Engineer: A phenylalanine on one strand of our target, a bacterial DUF4440 domain-containing protein, meets both chains of an antibody Fv.

The target sequence is: MMSDLRVYDLSPEQQDLWKRVNDLWSLSMERNAEKIRSTLHPRYMGWDMNSPVPHDRETAVQSVLGDSPVVVDYQLRPLSIEVYDHVAGIVHYTYSATVAPKGATSFRVSGKWTEIYLKQGDQWVMIGVSGRPDHV

The starting Fv is: VH: EVQLVQSGAEVKKPGSSVKVSCKASGGDVKGSVISWVRQAPGQGLEWMGVISYLTGITNYAQKFQGRVTITADESTSTAYMELSSLRSEDTAVYYCARGFPWLPILVYWGQGTLVTVSS VL: NFMLTQPHSVSESPGKTVTISCTRSSGSIGDGFVQWYQQRPGSAPTTVIYEPNDRPSGVPDRFSGSIDSSSNSASLTISGLKTEDEADYYCQSFDFSLLITVFGGGTKLTVL

Analyst: All structures and effects here come from computation, not from experiment. Numbering is sequential along each chain, and binder residues are labelled VH or VL.

Engineer: What happens with VH D28S and G31L?

Analyst: In CDR-H1, VH D28 lies against target G66 and hydrogen bonds to D67, while VH G31 grazes target S63. The mutant scores far below the parent sequence. The model cannot place it reliably; the loop may need the aspartate, the glycine's small size, or both.

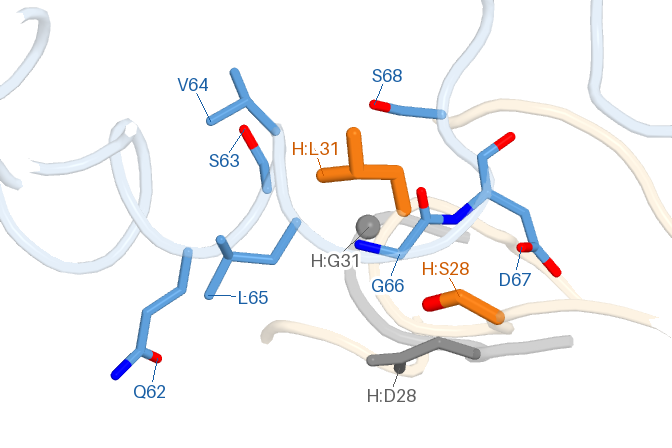
VH D28S and G31L are overlaid on the parent pose beside target Q62 to S68, with old side chains gray, new ones orange and target residues blue. Dashes in these pictures mark polar contacts in a single prediction; a bond that most other predictions lack is treated as absent in the text.

Engineer: And VH L54H with T55H?

Analyst: VH L54 in CDR-H2 rests on the target's helical T59, Q62 and S63, and VH T55 just reaches that T59. The pair is predicted to weaken binding greatly. No dependable pose emerges, perhaps because two polar rings fit poorly against the helix.

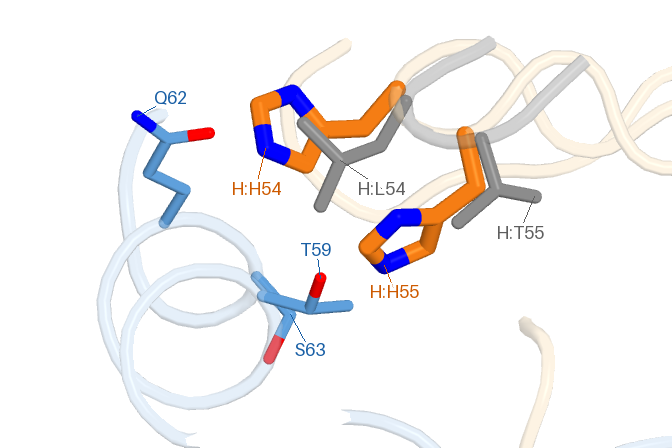
VH L54H and T55H are overlaid on the parent pose near target T59, Q62 and S63.

Engineer: How about VH G27H with VL F96D?

Analyst: VH G27 skims target D67, and VL F96 in CDR-L3 covers target N50 and R132. By the model, this mutant is far less likely to bind. Its placement is uncertain. Losing the aromatic ring is a plausible cause, though the histidine could also contribute.

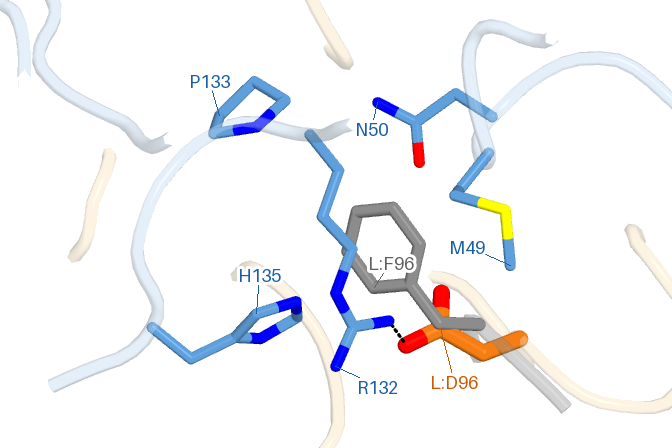
VL F96D is shown with target M49, N50 and R132.

Engineer: What does VH R98I do?

Analyst: VH R98 in CDR-H3 lies against target D67 and forms a salt bridge with it. Isoleucine is predicted to diminish binding sharply. The model finds no convincing pose, probably because a short hydrocarbon cannot partner that carboxylate.

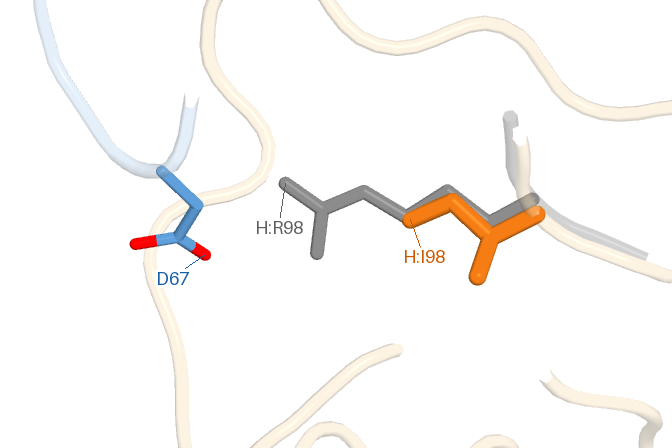
VH R98I is overlaid on the parent pose beside target D67.

Engineer: What about VH D28R with P104I?

Analyst: VH D28 holds target G66 and D67, and VH P104 sits on target P133. This mutant scores far below the parent sequence and has no trustworthy pose. Arginine might disturb the CDR-H1 hydrogen bonds, or losing proline might loosen CDR-H3.

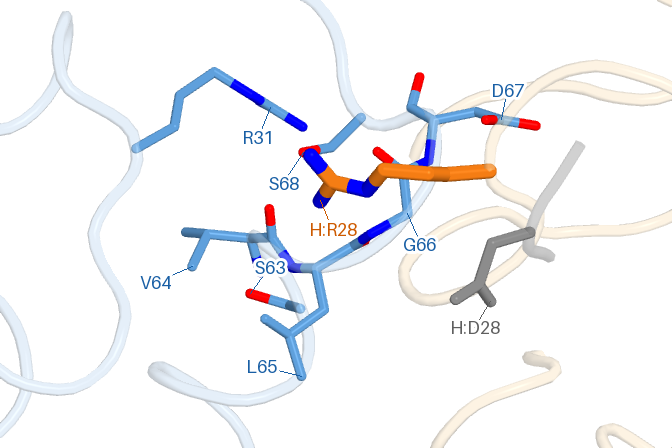
VH D28R is overlaid on the parent pose near target G66, D67 and S68.

Engineer: And VL F96Y?

Analyst: The phenylalanine contacts target N50 and R132. Tyrosine is predicted to boost binding greatly, and this mutant becomes the parent sequence. It keeps both contacts and adds target M49, although VL S57 leaves target T105. The ring likely preserves the packing while the hydroxyl extends its reach.

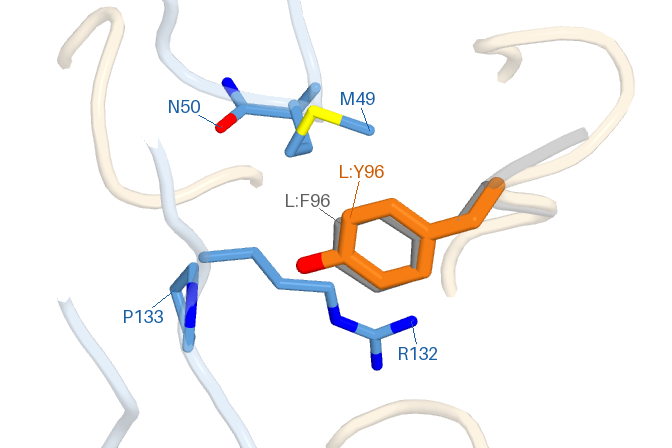
VL F96Y is shown with target M49, N50 and R132.

Engineer: How does VL F33M fare?

Analyst: VL F33 in CDR-L1 spans target P133, D134 and H135. The mutant scores about level with the parent sequence and is not kept. Methionine retains only target P133, while VL S57 regains target T105. Hydrophobic cover of the proline may be enough here.

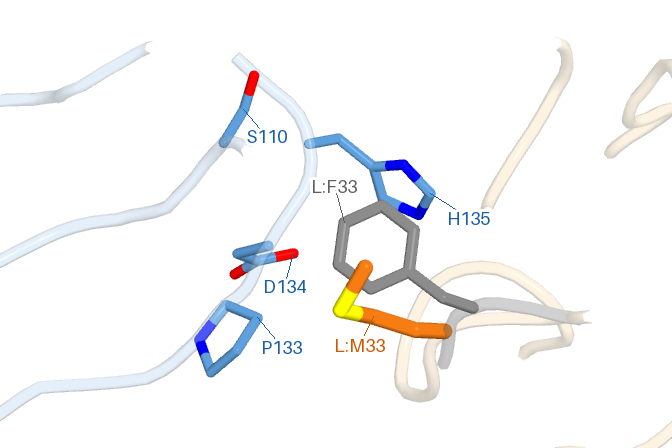
VL F33M is shown with target P133, D134 and H135.

Engineer: What of VL P56A with F94V?

Analyst: VL P56 touches target T105, and VL F94 touches target N50. Predicted binding is essentially unchanged, so the parent sequence stays. Alanine hardly reaches its partner and valine has no steady contact, while VH R98 and L103 also lose some packing. Neither replaced side chain seems essential.

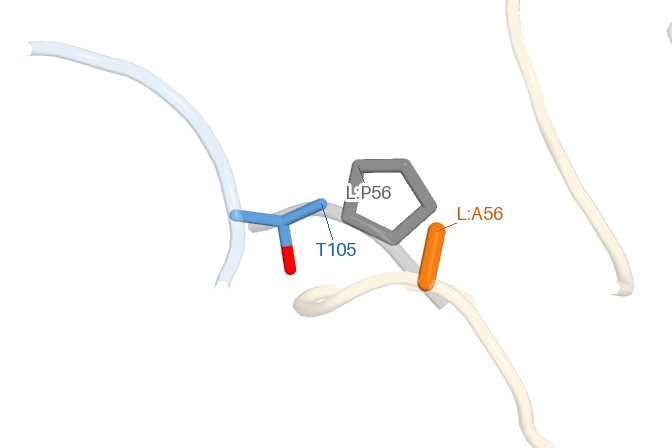
VL P56A is shown beside target T105.

Engineer: And VH P101S with VL G30E?

Analyst: Both original residues make backbone hydrogen bonds, VH P101 to target N50 and VL G30 to target H135. The pair is predicted to strengthen binding, and both join VL F96Y in the parent sequence. The bonds persist, and the glutamate adds packing against target H135, though VH L103 loses target V109. The extra packing or a more flexible CDR-H3 could explain the gain, but neither mutation is isolated.

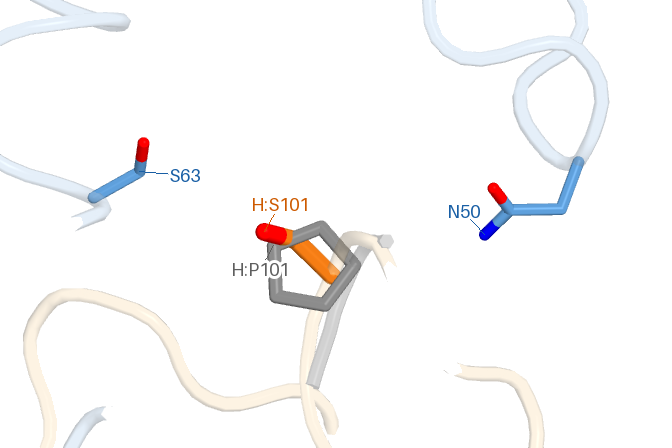
VH P101S is shown with target N50 and S63.

Engineer: What comes of VH K30T with G31F?

Analyst: VH K30 leans on target Q62, and VH G31 brushes target Q62 and S63. The mutant is much less likely to bind, by the model, and has no reliable pose. Both mutants with bulk at VH 31 fare badly, which suggests crowding, although each carries a second mutation.

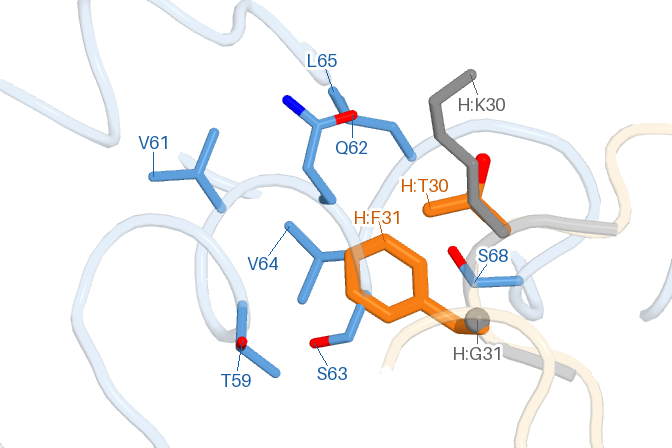
VH K30T and G31F are overlaid on the parent pose near target Q62 and S63.

Engineer: How about VH S101D with VL Y96K?

Analyst: VH S101 has the backbone bond to target N50, and VL Y96 covers target M49, N50 and R132. Together the mutations are predicted to diminish binding severely. The aspartate loses the bond and only grazes target D48, while the lysine keeps just target R132, putting two positive charges together. VH F100 also loses target S68, and VL E30 its bond to target H135. Repulsion and lost ring packing probably both matter.

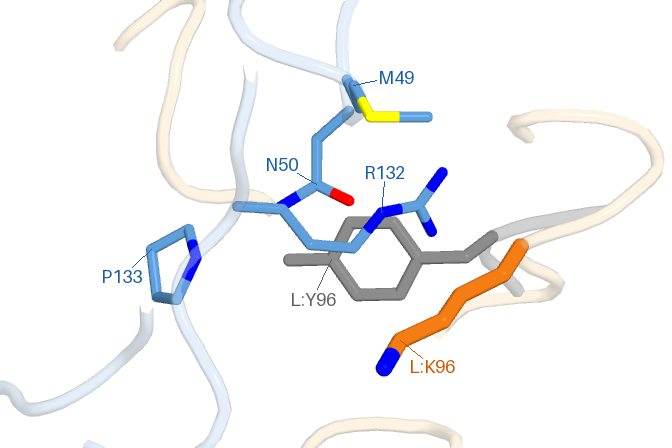
VL Y96K is shown with target M49, N50 and R132.

Engineer: What does VH F100L do?

Analyst: VH F100 nestles against target S68, P69 and P101. Leucine scores far below it, leaving the pose uncertain. Aromatic faces stack well on prolines, so being hydrophobic is probably not enough here.

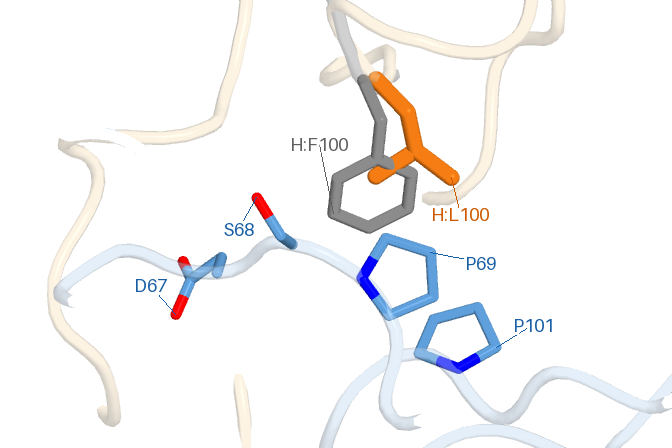
VH F100L is shown with target S68, P69 and P101.

Engineer: And VH V29A with Y108T?

Analyst: VH V29 has no steady target contact, while VH Y108 hydrogen bonds to the backbone of target K102. The pair is predicted to weaken binding. Threonine makes no lasting contact, and alanine only skims target D67. VH R98 now bonds to the target K102 backbone and gives up its salt bridge, a trade that may explain the decline.

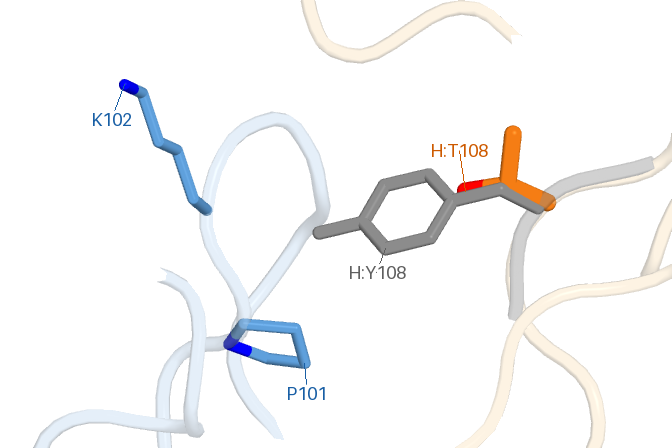
VH Y108T is shown with target P101 and K102.

Engineer: What about VH L103N with VL P56Y?

Analyst: VH L103 lies against target F107, the phenylalanine you mention, and P133; VL P56 lightly touches target T105. By the model, binding becomes far less likely, and no clear pose emerges. A polar amide probably suits that hydrophobic patch poorly, though the bulky tyrosine may share the blame.

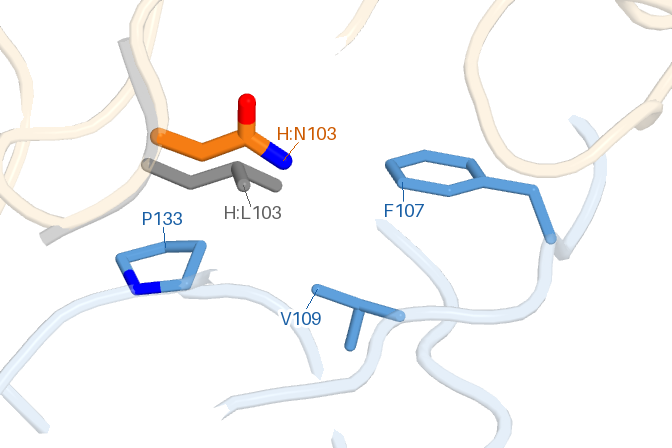
VH L103N is overlaid on the parent pose near target F107, V109 and P133.

Engineer: How do VL P56E and Y96E fare?

Analyst: VL P56 brushes target T105, and VL Y96 rests on target M49, N50 and R132. The mutant scores far below the parent sequence. VL E96 forms a salt bridge with target R132, and VL E56 grazes target T98. Some contacts appear around target V109, R132 and P133, but VH D28 and S101 lose hydrogen bonding and VH F100 leaves target P101. The charge pair apparently cannot make up for the ring and these losses.

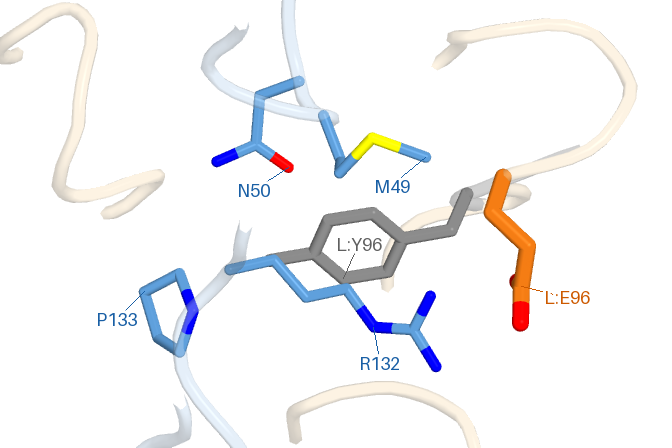
VL Y96E is shown with target M49, N50 and R132.

Engineer: Which design comes out best overall?

Analyst: The one carrying VH P101S, VL G30E and VL F96Y. It scores far above the start, and its interface is predicted with confidence.

Its sequence is: VH: EVQLVQSGAEVKKPGSSVKVSCKASGGDVKGSVISWVRQAPGQGLEWMGVISYLTGITNYAQKFQGRVTITADESTSTAYMELSSLRSEDTAVYYCARGFSWLPILVYWGQGTLVTVSS VL: NFMLTQPHSVSESPGKTVTISCTRSSGSIEDGFVQWYQQRPGSAPTTVIYEPNDRPSGVPDRFSGSIDSSSNSASLTISGLKTEDEADYYCQSFDYSLLITVFGGGTKLTVL

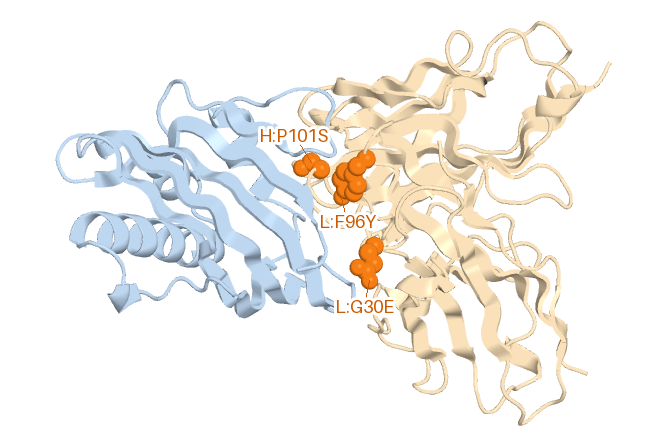
The final complex shows the target in pale blue and the binder in pale orange, with side chains changed from the start as orange spheres.

Engineer: So what does this target want from a binder?

Analyst: Judging by single mutations, the predictions favor arginine at VH 98 for target D67, an aromatic ring at VH 100 for the target's prolines, and tyrosine at VL 96 across target M49, N50 and R132. Paired mutations less directly support VH D28, L54, L103 and Y108, a small residue at VH 31, and VH S101 together with VL E30. VH W102, VH I105 and VL Y50 provide hydrophobic packing in the model but are never varied. VL 33 tolerates methionine, and VL 56 and 94 tolerate smaller side chains. The predictions argue against charge at VL 96, bulk at VH 31, polar replacements for the contacting VH leucines, and anything that costs the salt bridge to target D67.